Substitutions in a minibinder against a Streptococcaceae DNA-binding protein

The binder covered a mostly helical surface on a DNA-binding protein from Streptococcaceae, where aromatic and aliphatic side chains lay among charged and polar ones. The binder was a 92-residue helical miniprotein. All structures and binding effects here were computed with a model, and none was measured.

Target sequence: MEENYKDKRGISELFDVPIKTLNNDLTEMRRTEFNVYILRPSHKRVYINVEGYKAFIEYKKQLRESTI

Starting binder: DSDLLIAVIVLRALALRLARKESPDAYRKIKKAGKRFQRNEGNHQVVKEFVETVLEEIEKIAKGSSDRKVRRKARRLLRKARRLLRKLEAQQ

Computed backbone of the complex, before any changes:
Amino acid sequence: MEENYKDKRGISELFDVPIKTLNNDLTEMRRTEFNVYILRPSHKRVYINVEGYKAFIEYKKQLRESTI
Amino acid sequence: DSDLLIAVIVLRALALRLARKESPDAYRKIKKAGKRFQRNEGNHQVVKEFVETVLEEIEKIAKGSSDRKVRRKARRLLRKARRLLRKLEAQQ
Repeated sequence: MEENYKDKRGISELFDVPIKTLNNDLTEMRRTEFNVYILRPSHKRVYINVEGYKAFIEYKKQLRESTI
Repeated sequence: DSDLLIAVIVLRALALRLARKESPDAYRKIKKAGKRFQRNEGNHQVVKEFVETVLEEIEKIAKGSSDRKVRRKARRLLRKARRLLRKLEAQQ
């Protein structure tokens, strides 16, 4: 059993990010190796690994820093 | 260690991004090692082996590229990877 998954509301509350921002992040994650952290048991149910999303946020932060 | 794991996941993404543009061979090797790492994130030795693979493949890019910007990006990744490897070794 994958242990640290939350639905979109749970991720939004935990990381203090708007749902719209999270949806955009998920779209980006699906196009990369971060896709493994998104679990979709159905069309309407999406769960996201907490550590995976935290790593994705840090990855984007480091991309911004290295381009400066 | 959750922070260390997150840093290795980030290293994987950065390394794949660079290798995808610069070396199909490096990309293939890092991606394969990354899948094994992803399936075994709790296994210290597997995580260490993944970071070592990243070091090996990114070093080839750093030494072989004629593009100064690519060499700089590769060297920054090498510094990150070496720091992570030292942390992994300290936890043994």

Binder helix 1 supplied most of the contacts, lying against target F34, Y37, A55 and Y59. Each mutant was compared with the incumbent, meaning the best design so far. Substitutions always refer to the binder, and the residues named as their contact partners belong to the target.

The first mutant was I9W/V10I/Y27N. In helix 1, I9 had rested against target F34, Y37 and A55, and V10 against A55, E58 and Y59, while Y27 in helix 2 grazed E33. It scored far below the starting design. The model could not place the binder with confidence, perhaps because two neighboring interface side chains had grown at once.

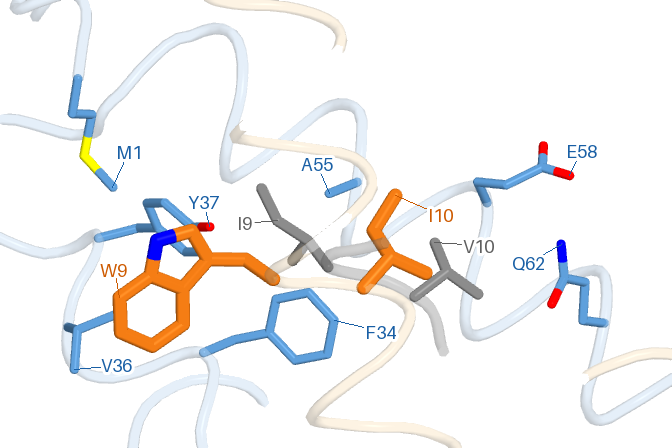
I9W/V10I near target F34, Y37, A55 and E58, with old side chains gray, new ones orange and target residues blue. Throughout, dashed lines are the polar contacts of just the one model drawn; the description keeps to bonds found in a majority of the models.

V10T/E41L changed the valine lying on target A55, E58 and Y59, and a loop glutamate hydrogen bonded to Y37. The calculation disfavored it. T10 bonded to the backbone of A55, but binder positions 41 and 12 both lost their hydrogen bonds to Y37, which may have outweighed that gain.

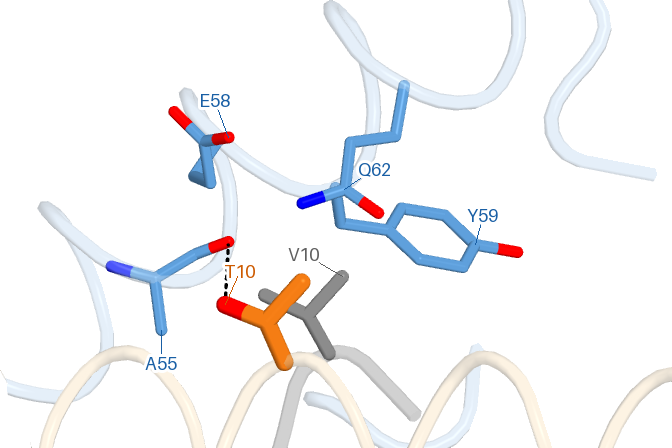
V10T beside target A55, E58 and Y59.

S2K/R17H altered helix 1, where S2 had only brushed target E51 and R17 had leaned on L63. This mutant scored above the start and became the incumbent. K2 lay along E51 and formed a salt bridge with it, while H17 kept the L63 contact and hydrogen bonded to Y59. Lysine offered reach and a complementary charge that serine lacked, though either substitution could have supplied the benefit.

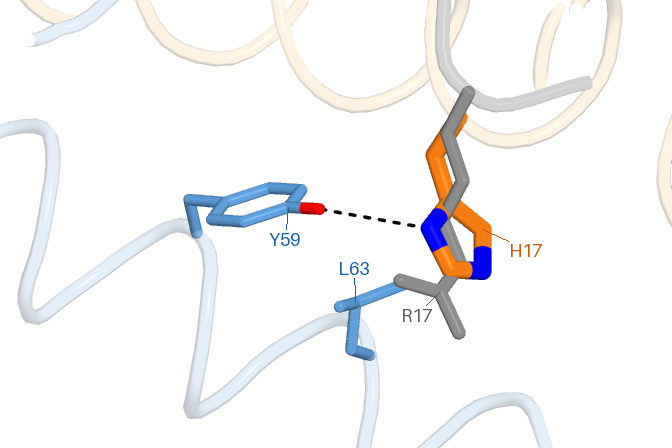
R17H with target Y59 and L63.

K2Y/R12E/A13F replaced the lysine paired with target E51, the arginine bonded to Y37, and the helix 1 alanine facing F34 and Y59. By the model, it was much less likely to bind. Y2 touched E51 without a salt bridge, E12 had no stable partner, and F13 met E33, F34, Y37 and Y59. The lost polar interactions and a ring in an alanine-sized space were both plausible causes.

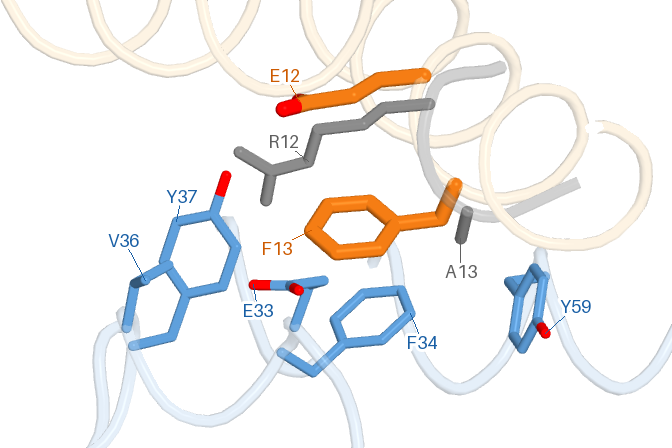
A13F/R12E among target E33, F34, Y37 and Y59.

Next came I9P/R76E, at the isoleucine on target F34, Y37 and A55 and a helix 4 arginine that skimmed S66. It scored below the incumbent. P9 hardly reached those three partners, and binder K2 and R12 lost their bonds despite new contacts at the target's C-terminus. Proline lacks an amide hydrogen and probably disturbed helix 1.

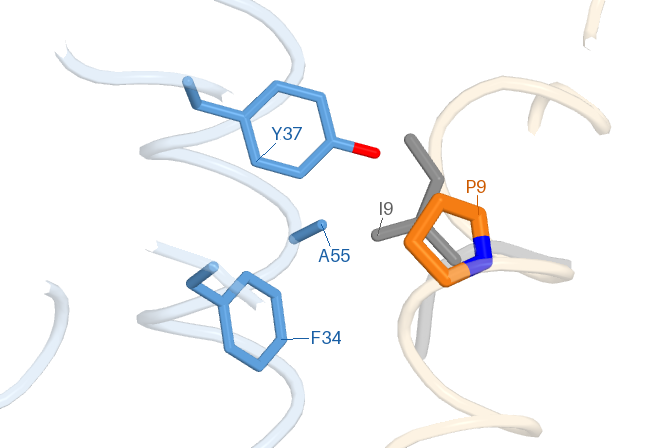
I9P facing target F34, Y37 and A55.

I9L/A13L put leucine at two positions that shared target F34, with I9 also touching Y37 and A55, and A13 touching Y59. The pair was disfavored. L9 kept the same partners and L13 additionally reached F56, but binder R12 switched from Y37 to a salt bridge with E33. Extra bulk at position 13 may have shifted the helix.

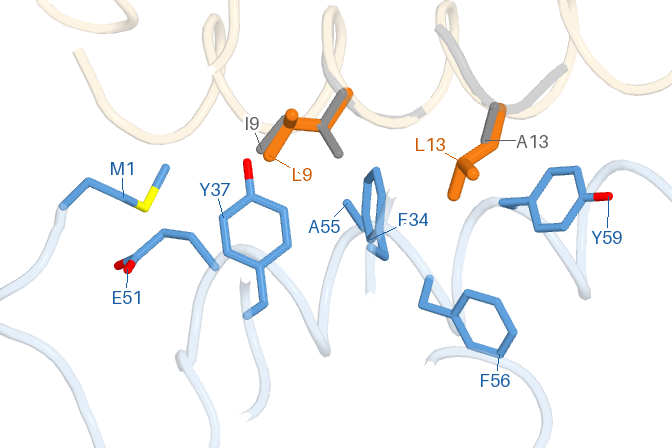
I9L/A13L with target F34, Y37, A55, F56 and Y59.

Q38K/E41M changed a helix 2 glutamine resting on target V36 and the loop glutamate bonded to Y37. It scored far below the incumbent. K38 still touched V36 and M41 found target M1, but Y37 again lost both binder hydrogen bonds. That happened with helix 1 unedited, suggesting that the polar contacts around this tyrosine mattered in their own right.

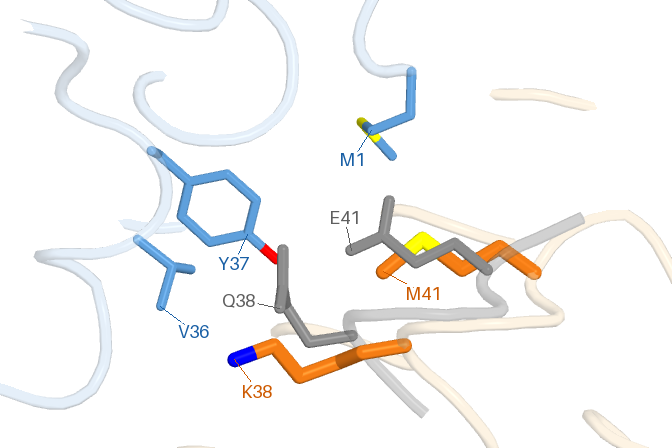
Q38K/E41M near target M1, V36 and Y37.

In I6L/A13L, the helix 1 isoleucine had contacted target E51, K54 and A55, and the alanine F34 and Y59. The calculation strongly disfavored the mutant and gave no reliable bound arrangement. A13L had fared less badly alongside I9L, so leucine's shape may have fitted poorly at position 6.

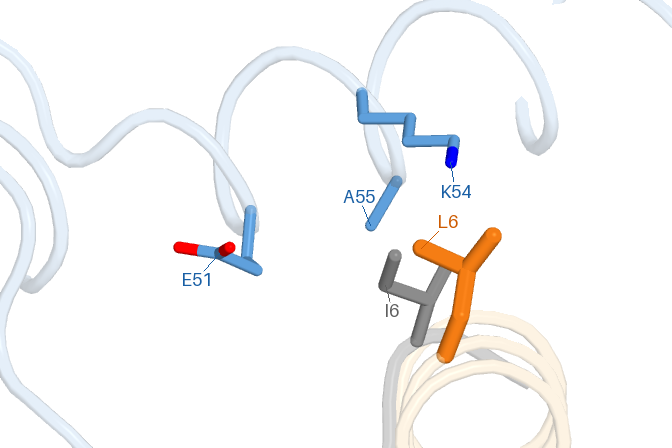
I6L beside target E51, K54 and A55.

R12T/H17L/Q38L replaced the arginine bonded to target Y37, the histidine on Y59 and L63, and the glutamine on V36. Binding became less likely, by the model. L17 touched I68 and L38 stayed on V36, but T12 made no lasting contact and binder E41 also let go of Y37. Threonine was presumably too short to stand in for arginine.

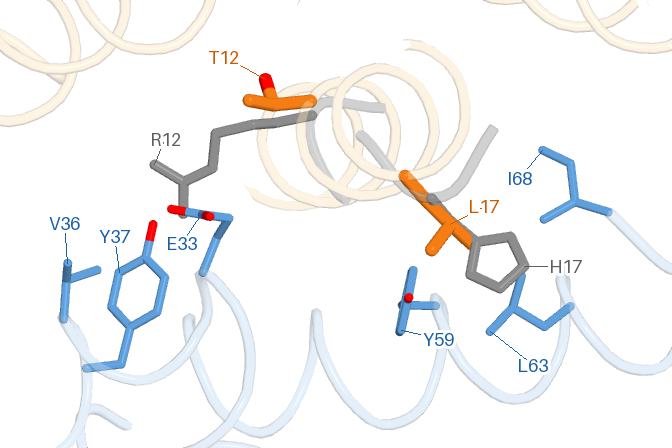
H17L/R12T with target Y37, Y59, L63 and I68.

I6V/G42S/K80Q involved the isoleucine on target E51, K54 and A55, a loop glycine with no regular partner, and a helix 4 lysine hydrogen bonded to Q62. The calculation favored it, and all three substitutions joined S2K/R17H in the incumbent. V6 and Q80 kept their predecessors' partners, and S42 stayed off the target. Binder D3 gained a salt bridge to K54, while V10 lost touch with Y59. The smaller, still beta-branched valine may have let the start of helix 1 settle better, but its contribution was not isolated.

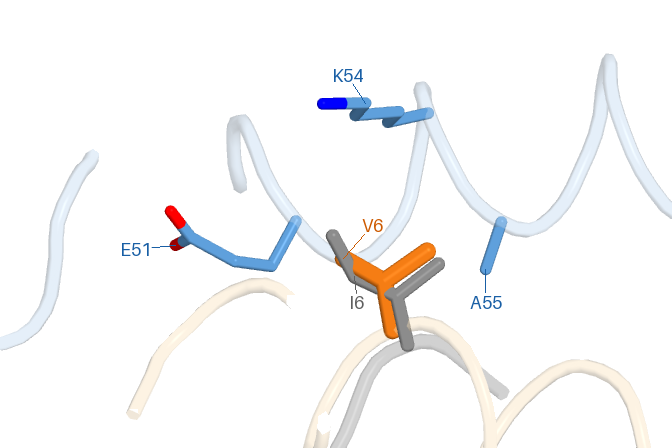
I6V against target E51, K54 and A55.

I9A/Q38W/E41L changed the isoleucine on target F34, Y37 and A55, the glutamine on V36, and the glutamate bonded to Y37. It scored far below the new incumbent. W38 covered V36 and Y37 and L41 reached target M1, but A9 made only glancing contacts and binder R12 turned to E33. A large ring on helix 2 apparently could not make up for the lost packing and hydrogen bonds.

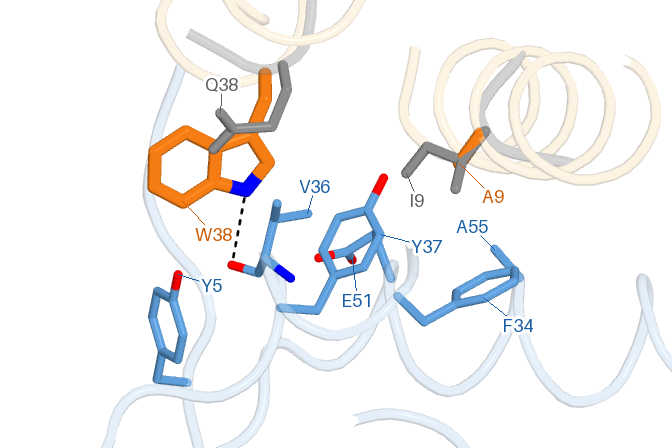
I9A/Q38W near target F34, V36, Y37 and A55.

I9W/K73R replaced that same isoleucine and a helix 4 lysine that had bonded to the backbone of target T67 and touched I68. The model rated it less likely to bind. W9 spread across M1, E33, F34, V36 and Y37 and hydrogen bonded to Y37, but it left A55, and binder R12 lost its own Y37 bond. R73 merely grazed S66 and T67. Broader contact seemed not to mean a better fit, although the loss at helix 4 could also have been responsible.

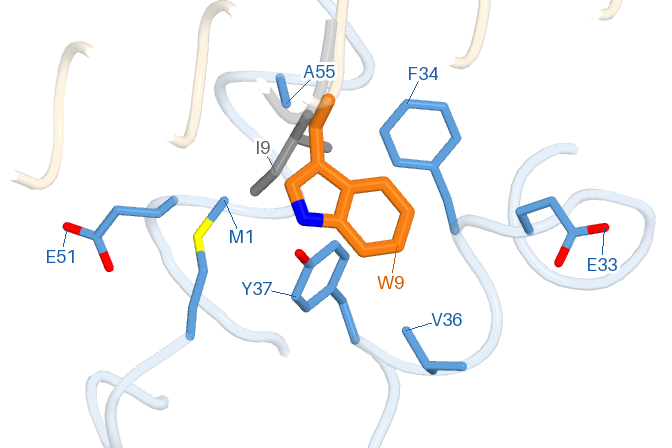
I9W among target M1, E33, F34, V36 and Y37.

K2R/I9T/A13Y altered the lysine paired with target E51 and the two helix 1 residues sharing F34. It was strongly disfavored. R2 formed salt bridges with target E2 and E51, but T9 kept only A55, and Y13 lay against E33, F34 and Y59 as binder R12, L16 and Q38 lost their contacts. The likely trouble was too little hydrophobic surface at position 9 and too much bulk at 13.

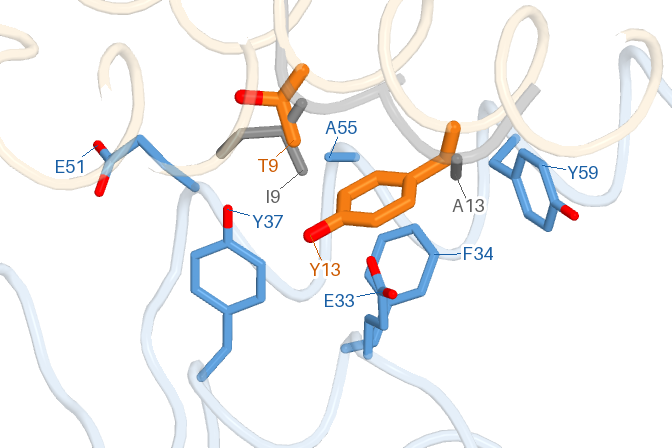
I9T/A13Y with target E33, F34, A55 and Y59.

For A13W/Q38Y, the original residues had touched target F34 and Y59, and V36, respectively. The mutant scored far below the incumbent. Y38 stayed on V36 and W13 extended to T32 and E33, while binder L16 lost E33 and R12 left Y37. This fitted the other enlargements of position 13, where alanine probably allowed the helix to sit close.

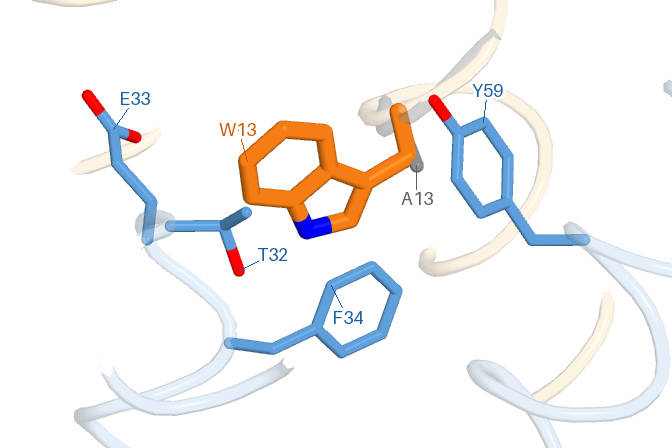
A13W beside target T32, E33, F34 and Y59.

D3E/V47S lengthened the helix 1 aspartate paired with target K54 and replaced a helix 3 valine that had no consistent target contact. It scored about level with the incumbent, which was retained. Neither new residue held a contact, so the salt bridge to K54 appeared to contribute little.

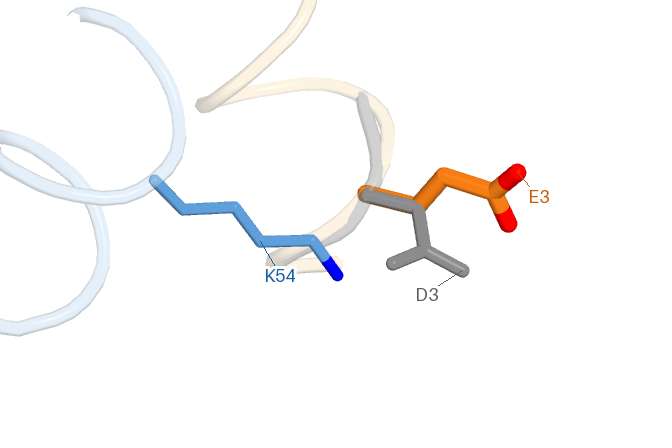
D3E near target K54.

K2L/V10L/Q80R changed the lysine on target E51, the valine on A55 and E58, and the glutamine bonded to Q62. The calculation disfavored it. L2 touched E51 without a charge to offer, L10 exchanged A55 for Y59, and R80 scarcely reached Q62. Binder I9 also lost F34 and R12 lost Y37, as in the V10T mutant, hinting that position 10 helped seat the helix.

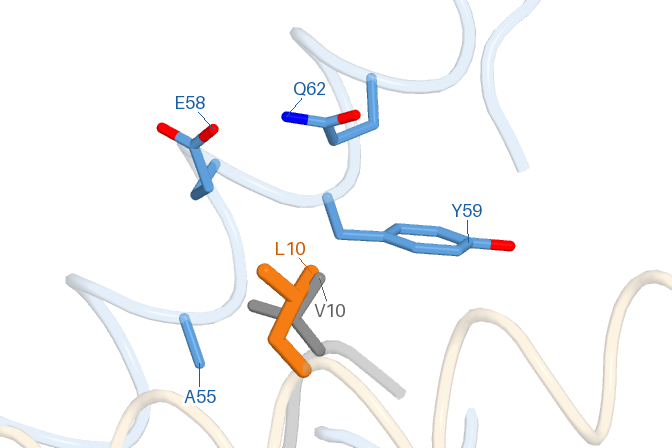
V10L facing target A55, E58 and Y59.

H17N/E41L replaced the histidine, which by then lay on target L63 and I68, and the glutamate bonded to Y37. This mutant scored below the incumbent. N17 only brushed Y59 and L63, L41 had no stable partner, and binder R12 moved to E33. Every mutant replacing E41 had also lost the bond from R12 to Y37, suggesting that the two interactions supported each other.

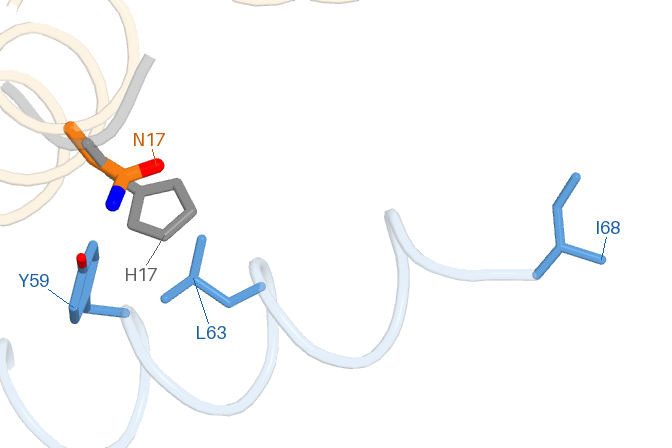
H17N with target Y59, L63 and I68.

I9F/R12Y put rings in place of the isoleucine on target F34, Y37 and A55 and the arginine bonded to Y37. By the model, it was less likely to bind. F9 touched E33, F34 and Y37 but not A55, Y12 rested on E33, and binder Q80 lost its bond to Q62. Aromatic contact apparently did not replace isoleucine's fit and arginine's hydrogen bond.

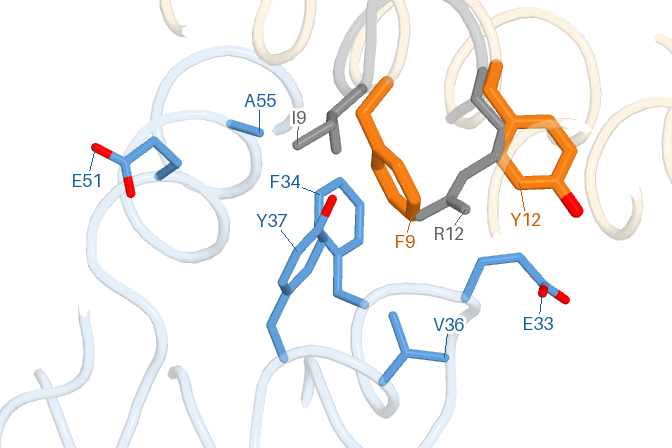
I9F/R12Y among target E33, F34, Y37 and A55.

The best design overall carried S2K/I6V/R17H/G42S/K80Q. It scored above the start, and its interface was predicted with confidence.

Final binder: DKDLLVAVIVLRALALHLARKESPDAYRKIKKAGKRFQRNESNHQVVKEFVETVLEEIEKIAKGSSDRKVRRKARRLLRQARRLLRKLEAQQ

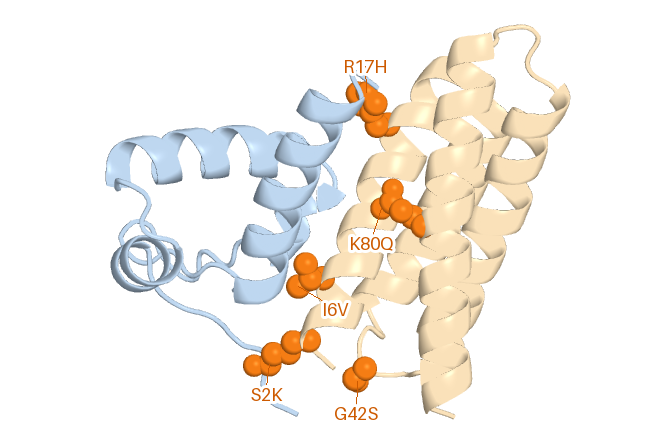
The final complex, with the target pale blue, the binder pale orange and side chains that differ from the start as orange spheres.

Against this target, the predictions favored a closely fitting helix 1 with modest hydrophobic side chains: valine at 6 and 10 around target A55, isoleucine at 9 spanning F34, Y37 and A55, and alanine at 13 against F34 and Y59. They also favored binder R12 and E41 as hydrogen bond partners for target Y37. Every disfavored mutant that could be placed had lost the R12 bond. Toward the edges, the preferred design had lysine at 2 for target E51, histidine at 17 by L63 and I68, lysine at 73 for the T67 backbone, and glutamine at 80 for Q62.

The changes to avoid, by the calculation, were enlarging position 13, reshaping position 9 or 10, and trading the polar partners of target Y37 for hydrophobic ones. Because the substitutions always came in groups, these preferences were inferred from recurring patterns and were not established one residue at a time.